# Nanobody variants against 6-carboxy-5,6,7,8-tetrahydropterin synthase

The site on bacterial 6-carboxy-5,6,7,8-tetrahydropterin synthase posed a mixed chemical problem. A β-strand lay beside helices and loops, so a binder had to accommodate backbone groups, hydrophobic side chains, amides and both signs of charge on one surface. The binder was a 126-residue nanobody. All structures and outcomes came from computation, and none was measured experimentally.

Target sequence: MYVRGEKMKVKIGKEFVWQMSHRLPFHKGLCSNIHGHTYKLRVSIVGEPDENGFLIDFYELMSAVQPIIDQLDHSFVVDSNDTEVIEFLRKNNFRYVIIPSTTTSENLAFWIANQIVEKFQKYPNLEKLIVRFYETFDSFAEVELPLR

Starting nanobody: EVQLVESGGGLVQPGGSLRLSCAASGRTFSIFLMAWYRQAPGKGRELVAGILTNGSTDYADSVKGRFTISRDNAKNTLYLQMNSLRPEDTAVYYCVAAAYIILDNGRPLPPAPAYWGQGTLVTVSS

This is the structural model for those sequences.
């Protein structure tokens, strides 16, 4: 087995869990109704450990992501084009987050990944960011972004 | 990394107009929700106007009908046209780039993470 001159690639990750409501107004099935999920997000970093054996401190990973989760928690996430629901939320002083896309798992995964990717690019030993977004315990969308 | 630089502030009489500009550099301007916030002396920062990537706009009730937000994605520039200015519009105006807008109990909150400019002062005074 050859190990000299090759560096091991390691993945570390952290999971985040919160409650949030949404709807998909274009959907032909039940997802067009207002509903909620207990969402789970797994954020993973892939790279080569540094001289101390770390990819990145878990606190650094948490501090990049947790502020976004805290703002989403117990909110309604709403597409900016869903003006009827926005008006309802505004009129009733509910907690809500307006985003520039539909609130599919695919779009939410991309949206979160793009918010955090820059925070990891400053670490030369990191190669890849992986964001896995679960809408249920077994259904997910996943985005991979290079970190260089 | 996004850098935002505001310009166009100044002293103006009540009833006058100003046009604020915000030049953005760095990451692609077109992926951000853009907004103007303002901070009057001794007060917190408040949302003035927001504009989404698809061009949809929203305004604080206090400025509706008087202010117009717009964006030019080709020039990476955000604008705020302010008409019929009042003394209560006196504030430092900040350009903000964010991935979302959040409201809690009727109050817009600063998104985290977000990029903020240095601000430009608007003074409305007779």
């Amino acid at each position: 087995m050859y190990v000299r001159g090759e560096k091991m690639k390691v993945k570390i990750g952290k999971e985040f869990v919160w409650q949030m409501s949404h709807r998909l107004p274009f959907h032909k099935g039940l997802c067009s109704n207002i509903h909620g999920h207990t969402y789970k997000l797994r954020v993973s970093i892939v790279g080569e450990p540094d001289e101390n054996g770390f990819l990145i401190d878990f606190y650094e990973l948490m501090s990049a992501v947790q502020p976004i989760i805290d703002q989403l928690d117990h909110s309604f996430v709403v597409d900016s084009n869903d003006t009827e629901v926005i008006e309802f939320l505004r009129k009733n002083n509910f907690r809500y987050v307006i985003i520039p896309s539909t609130t599919t798992s695919e779009n939410l995964a991309f949206w979160i990944a793009n918010q955090i990717v820059e925070k990891f690019q400053k670490y030369p030993n990191l190669e890849k960011l992986i964001v896995r977004f679960y809408e249920t315990f077994d259904s997910f969308a996943e985005v991979e972004l290079p970190l260089r | 990394e996004v850098q935002l630089v505001e310009s166009g502030g100044g002293l103006v009489q009540p009833g006058g107009s100003l046009r604020l500009s915000c030049a953005a550099s760095g990451r692609t301007f077109s992926i951000f929700l853009m907004a103007w916030y303002r901070q009057a002396p001794g007060k917190g920062r408040e949302l003035v106007a927001g504009i989404l990537t698809n061009g949809s706009t929203d305004y604080a009730d206090s400025v509706k009908g008087r202010f117009t937000i717009s964006r030019d994605n080709a020039k990476n520039t955000l604008y705020l046209q302010m008409n019929s200015l009042r003394p209560e519009d006196t504030a430092v105006y900040y350009c903000v780039a964010a991935a979302y807008i959040i409201l809690d109990n009727g109050r817009p909150l600063p998104p985290a993470p977000a990029y903020w400019g240095q601000g430009t002062l608007v003074t409305v005074s007779s």

Residues were numbered sequentially along each chain, without an antibody numbering scheme. All mutations were in the binder, within the loops CDR1, CDR2 and CDR3. Each design was built from and compared with the best design so far, called the reference.

## 1. Y100V/N105V

In CDR3, Tyr100 hydrogen-bonded to target Gln71 and packed against Gln71, Val97, Trp111 and Gln115, while binder Asn105 grazed target Asn93 and Phe94. With both changed to valine, the nanobody was predicted to bind worse, and the start remained the reference. No reliable bound structure emerged. Valine lacks the reach and hydroxyl of tyrosine, a plausible cause, although the two mutations were not separated.

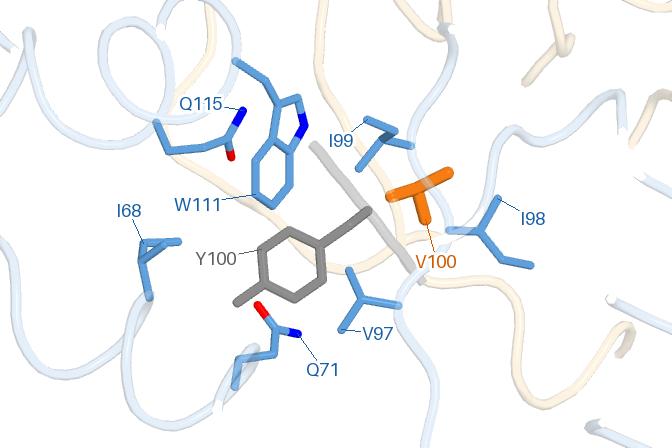
Y100V near target Gln71, Val97, Trp111 and Gln115, with the old side chain gray, the new one orange and target residues blue. Only one of the repeated predictions is pictured each time, with dashes for its possible hydrogen bonds; the text counts only contacts that most of the models share.

## 2. L33Q/D104G

Leu33 in CDR1 rested on target Pro100, and Asp104 in CDR3 packed against target Arg95 and formed a salt bridge with it. In silico, L33Q/D104G lowered affinity, and it was not kept. The binder could not be placed with confidence. Loss of the charge pair, a more polar residue at position 33 or the flexibility of glycine could each have contributed.

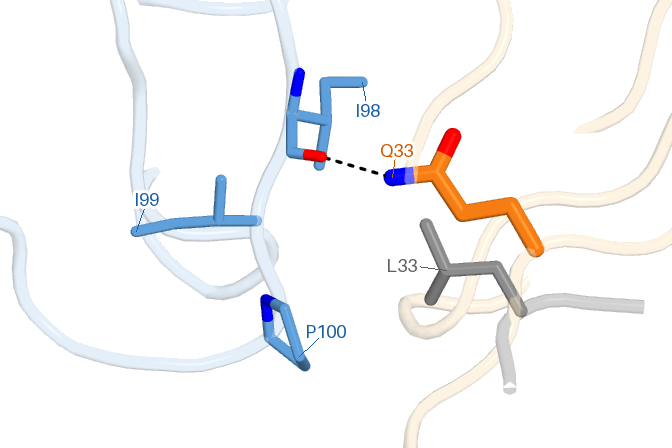
L33Q beside target Ile98, Ile99 and Pro100.

## 3. P110G

Pro110 in CDR3 made a backbone hydrogen bond to target Gln71. Owing to P110G alone, the modelled complex weakened, and proline was retained. The bound arrangement was uncertain. Because glycine offers the same backbone carbonyl, the proline ring probably mattered by restraining the loop.

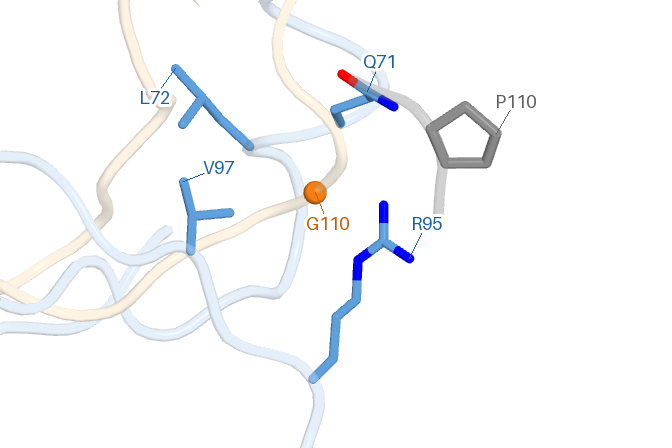
P110G overlaid on the reference pose, near target Gln71, Leu72, Arg95 and Val97.

## 4. P113N

Pro113 in CDR3 lay against target Ile68 and Gln115. The mutation P113N registered a large rise in predicted affinity and gave the new reference. Asn113 kept the Ile68 contact and hydrogen-bonded to target Lys119, while binder Ala112 gained packing against target Pro67 and Ile68. Removing the ring may have let this stretch of the loop settle against the helix.

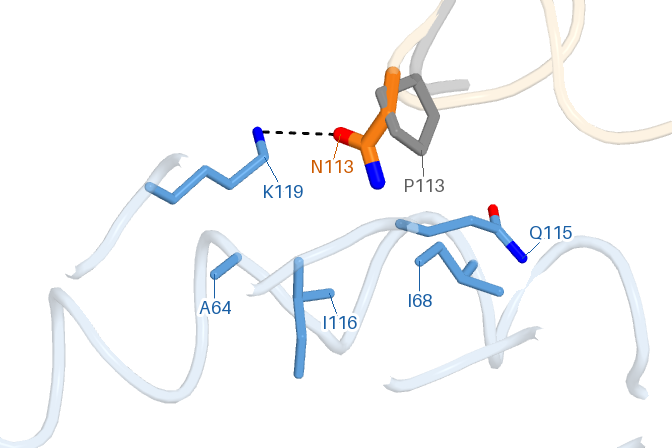
P113N among target Ile68, Gln115 and Lys119.

## 5. Y100T/L109H

Binder Tyr100 contacted target Gln71, Val97, Trp111 and Gln115, whereas Leu109, also in CDR3, only brushed Gln71. The predicted effect of Y100T/L109H on affinity was strongly detrimental, and the reference stood. No dependable model of the contacts was obtained. Threonine has a hydroxyl but is probably too short to stand in for tyrosine, though a cost from histidine could not be excluded.

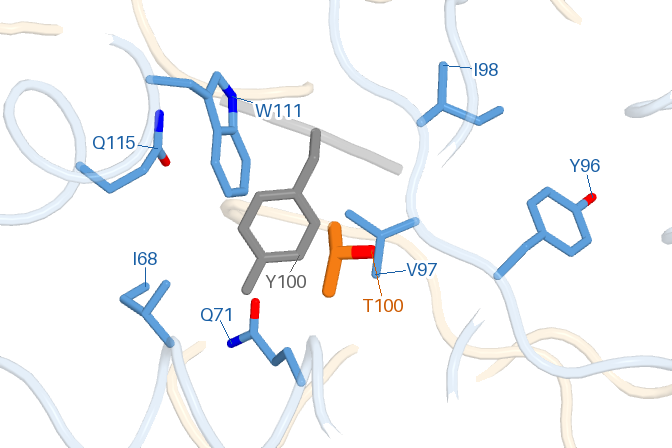
Y100T with target Gln71, Val97, Trp111 and Gln115.

## 6. A99L/Y100L

Ala99 in CDR3 made a backbone hydrogen bond to target Trp111 and packed against Trp111 and Gln115, both also touched by binder Tyr100. With leucine at both positions, the nanobody was expected to bind far worse, and the design was set aside. Its position on the target was unresolved. Leucine may have crowded position 99, failed to replace the flat ring and hydroxyl at position 100, or both.

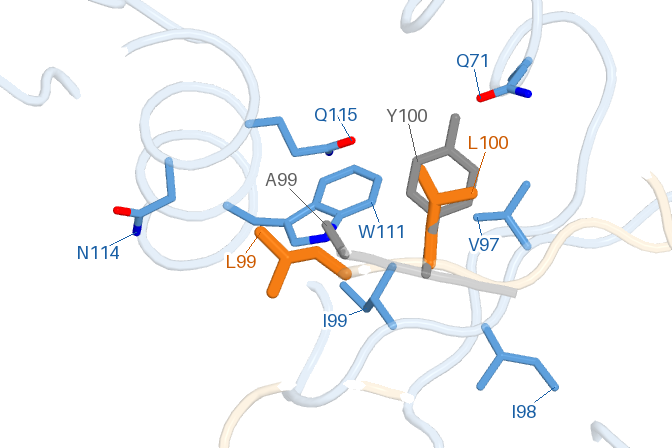
A99L/Y100L near target Gln71, Val97, Trp111 and Gln115.

## 7. Y100P/D104R

This design altered both Tyr100, which spanned target Val97 and the neighboring helices, and Asp104, the partner of target Arg95. In silico, Y100P/D104R sharply lowered affinity, and it was not carried forward. No trustworthy complex resulted. Proline removed the aromatic ring and could have distorted the backbone, while arginine would have brought a like charge toward Arg95.

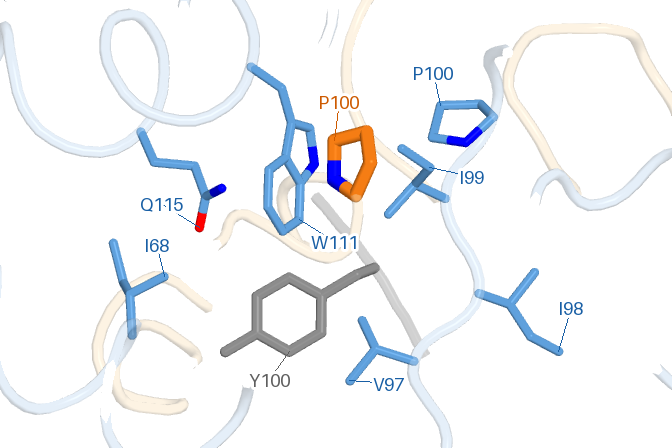
Y100P overlaid on the reference pose, near target Val97, Trp111 and Gln115.

## 8. N105Y/G106L

In CDR3, Asn105 lightly touched target Asn93 and Phe94, and Gly106 just reached target Asn93. Owing to N105Y/G106L, the computed complex weakened greatly, and the reference was unchanged. No convincing pose was found, and the sparse original contacts did not explain the loss. Asparagine and glycine readily adopt turn conformations, so the bulky replacements may have disturbed the shape of the loop.

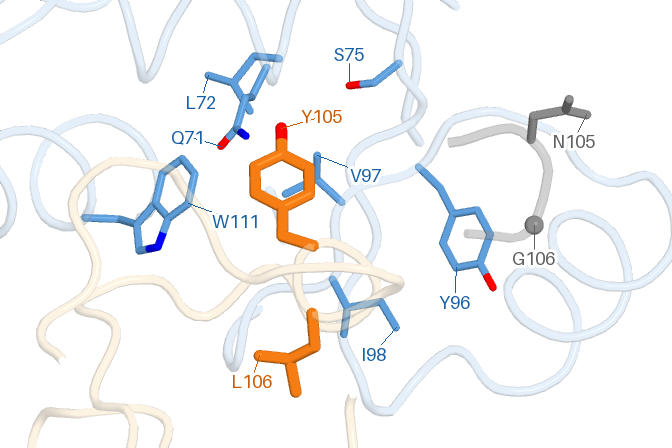
N105Y/G106L overlaid on the reference pose, with target Gln71, Tyr96, Val97 and Ile98.

## 9. I101D/L103V

Ile101 and Leu103 in CDR3 formed backbone-to-backbone hydrogen bonds with target Ile98 and Tyr96, respectively, and Leu103 also packed against Tyr96. The pair I101D/L103V registered a rise in predicted affinity and entered the reference. All these contacts persisted, while binder Leu52 lost its packing against target Ser80. The contacts did not explain the gain, but the pairing with the target strand tolerated both new side chains.

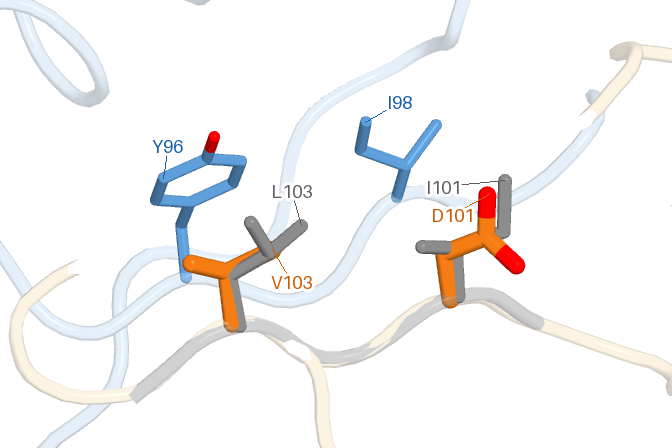
I101D/L103V alongside target Tyr96 and Ile98.

## 10. L109I/N113S

In the current reference, Leu109 had no consistent target contact, and Asn113 showed only its packing against target Ile68. The expected effect of L109I/N113S on affinity was beneficial, and both mutations were kept. Binder Ile109 grazed target Gln71, while Ser113 packed against target Ile68 and Gln115 and hydrogen-bonded to the latter. A small hydroxyl side chain appeared to suit this helical surface, but neither mutation could be credited alone.

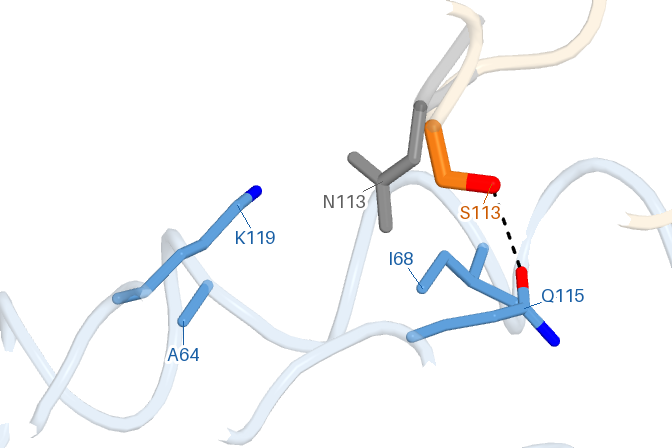
N113S near target Ile68, Gln115 and Lys119.

## 11. T53L/Y115F

Thr53 in CDR2 rested on target Pro100, and Tyr115 in CDR3 packed against and hydrogen-bonded to target Glu118. In silico, T53L/Y115F raised affinity, and this design became the reference.

Leu53 made no lasting contact, and Phe115 scarcely reached Glu118. Binder Leu33 also lost its packing against target Pro100, and binder Asn54 its hydrogen bond to target Asn81. However, Arg27 in CDR1 gained a hydrogen bond to target Asn114, plus packing and a salt bridge with Glu118. The benefit may therefore have been indirect, with arginine taking over the carboxylate from tyrosine, although neither mutation was examined singly.

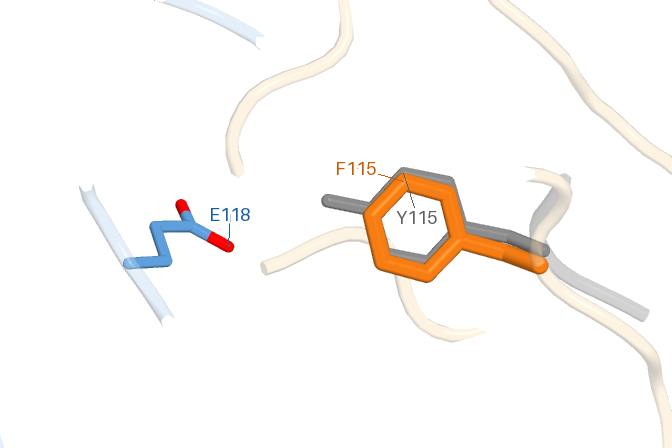
Y115F beside target Glu118.

## 12. R27Y/D104F

Binder Arg27 engaged target Asn114 and formed a salt bridge with Glu118, while binder Asp104 paired with target Arg95. With tyrosine and phenylalanine in their places, the nanobody was predicted to bind worse, so both charged residues stayed. Tyr27 found no stable partner, and Phe104 kept only the packing against Arg95. Binder Val2 gained a backbone hydrogen bond to target Glu118, and the like charge of binder Glu1 no longer lay near that residue. These changes apparently did not offset the lost salt bridges.

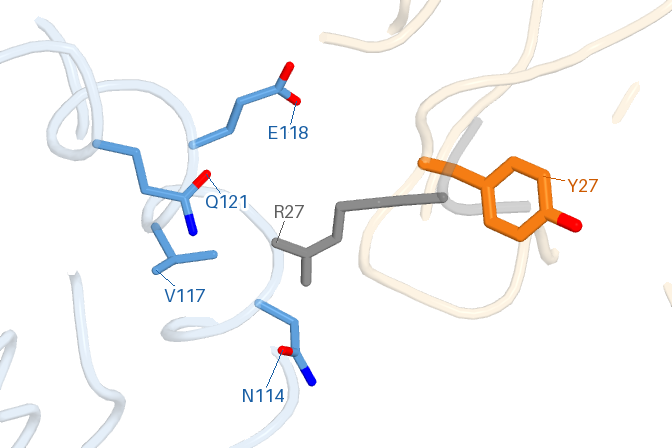
R27Y near target Asn114, Val117 and Glu118.

## 13. F32T/V103F

Phe32 in CDR1 covered target Ser80, Ile98, Ile99 and Pro100, and binder Val103 met target Tyr96 through packing and a backbone hydrogen bond. Owing to F32T/V103F, the modelled complex weakened, and the design was dropped. Thr32 reached only Pro100, whereas Phe103 preserved the Tyr96 contacts. Reduced hydrophobic coverage at position 32 was the more visible explanation, but added bulk at position 103 may also have counted.

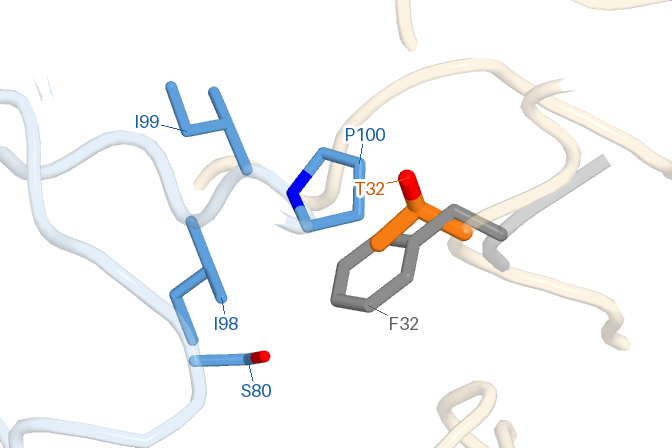
F32T against target Ser80, Ile98, Ile99 and Pro100.

## 14. D101A

Binder Asp101 was joined to target Ile98 by a main-chain hydrogen bond. The mutation D101A registered essentially no change in predicted affinity, and the reference kept aspartate. Ala101 made the same bond. The carboxylate thus seemed dispensable, and its charge was unlikely to explain the gain in design 9.

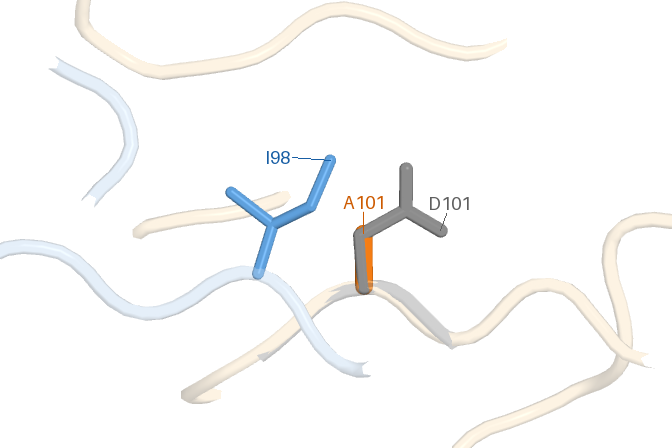
D101A opposite target Ile98.

## 15. N105L/S113L

Binder Asn105 made marginal contact with target Asn93, while Ser113 lay against target Ile68 and Gln115 and hydrogen-bonded to Gln115. The computed effect of N105L/S113L on affinity was strongly detrimental, and neither mutation was kept. The complex could not be modelled reliably. Leucine may have been too large at position 113, but every design that replaced Asn105 also fared worse, so the cause remained ambiguous.

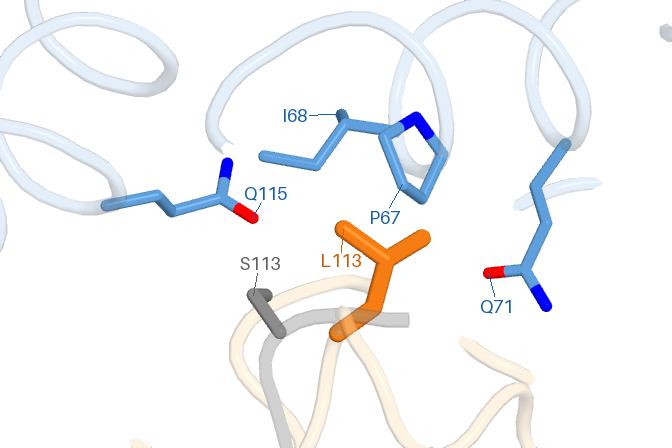
S113L overlaid on the reference pose, near target Pro67, Ile68, Gln71 and Gln115.

## 16. S113N

Here Ser113, in contact with target Ile68 and Gln115, was changed alone. With asparagine in its place, the nanobody was expected to bind about equally well, and serine was retained. Asn113 packed against Ile68 without the Gln115 contacts. The hydrogen bond from serine therefore appeared to offer little advantage, which left open a role for L109I in design 10.

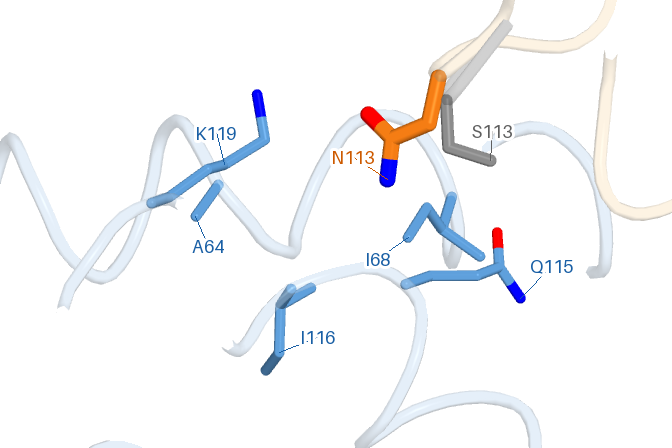
S113N among target Ile68, Gln115 and Lys119.

## 17. F29Y/V103A

Phe29 in CDR1 skimmed target Asn114, and binder Val103 packed against target Tyr96 and paired with its backbone. In silico, F29Y/V103A left affinity about the same, and the reference was kept. Tyr29 remained peripheral, and Ala103 preserved both kinds of contact with Tyr96. A small side chain seemed sufficient at position 103, unless the two mutations offset each other.

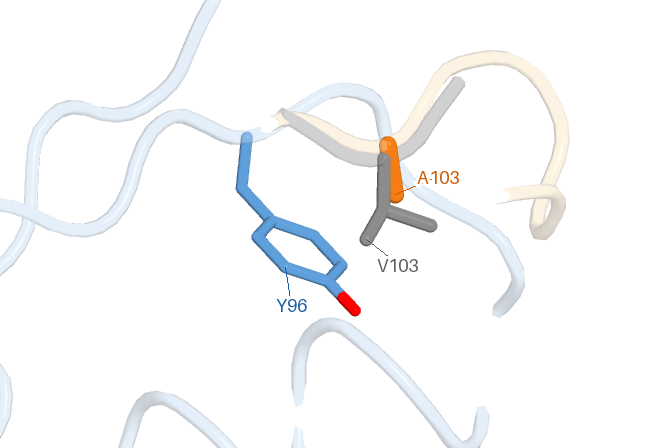
V103A beside target Tyr96.

## The best design and what the target favored

Design 11 ranked highest, with a confidently modelled interface and far better predicted binding than the start. It differed from the start by T53L/I101D/L103V/L109I/P113S/Y115F.

Final nanobody: EVQLVESGGGLVQPGGSLRLSCAASGRTFSIFLMAWYRQAPGKGRELVAGILLNGSTDYADSVKGRFTISRDNAKNTLYLQMNSLRPEDTAVYYCVAAAYDIVDNGRPIPPASAFWGQGTLVTVSS

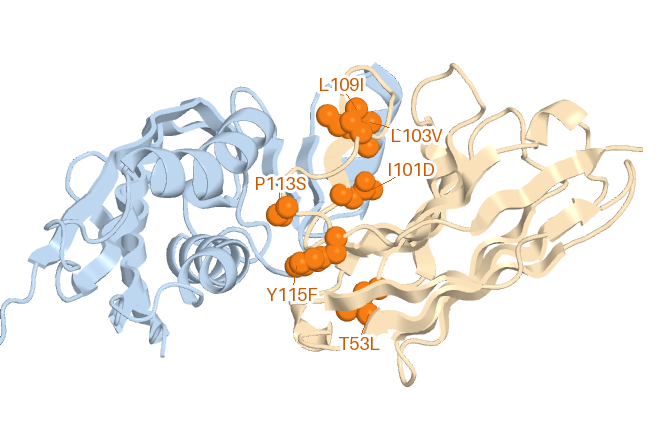
The whole final complex, with the target pale blue, the binder pale orange and the side chains that differ from the start as orange spheres.

The predictions favored a CDR3 that paired with the target strand while also reaching the helices. Binder Tyr100 supplied an aromatic ring and a hydroxyl among target Gln71, Val97, Trp111 and Gln115, supported by binder Ala99 and Ile102. Positions 101 and 103 bonded through their backbones to target Ile98 and Tyr96, with aspartate or alanine serving at 101 and valine or alanine at 103. Proline was preferred to glycine at 110, whereas position 113 favored a small polar residue, serine or asparagine, with binder Ala112 lying against target Pro67 and Ile68.

Around this core, the predictions favored complementary charges, with binder Asp104 facing target Arg95 and binder Arg27 facing target Glu118. They also favored the ring of binder Phe32 over target Ile98, Ile99 and Pro100. They argued against glycine at 110 and proline at 113, each on the evidence of a single mutation. On the less direct evidence of paired mutations, they argued against replacing Tyr100, shrinking Phe32, removing the salt bridges, or placing bulky hydrophobic side chains at binder positions 105, 106 and 113.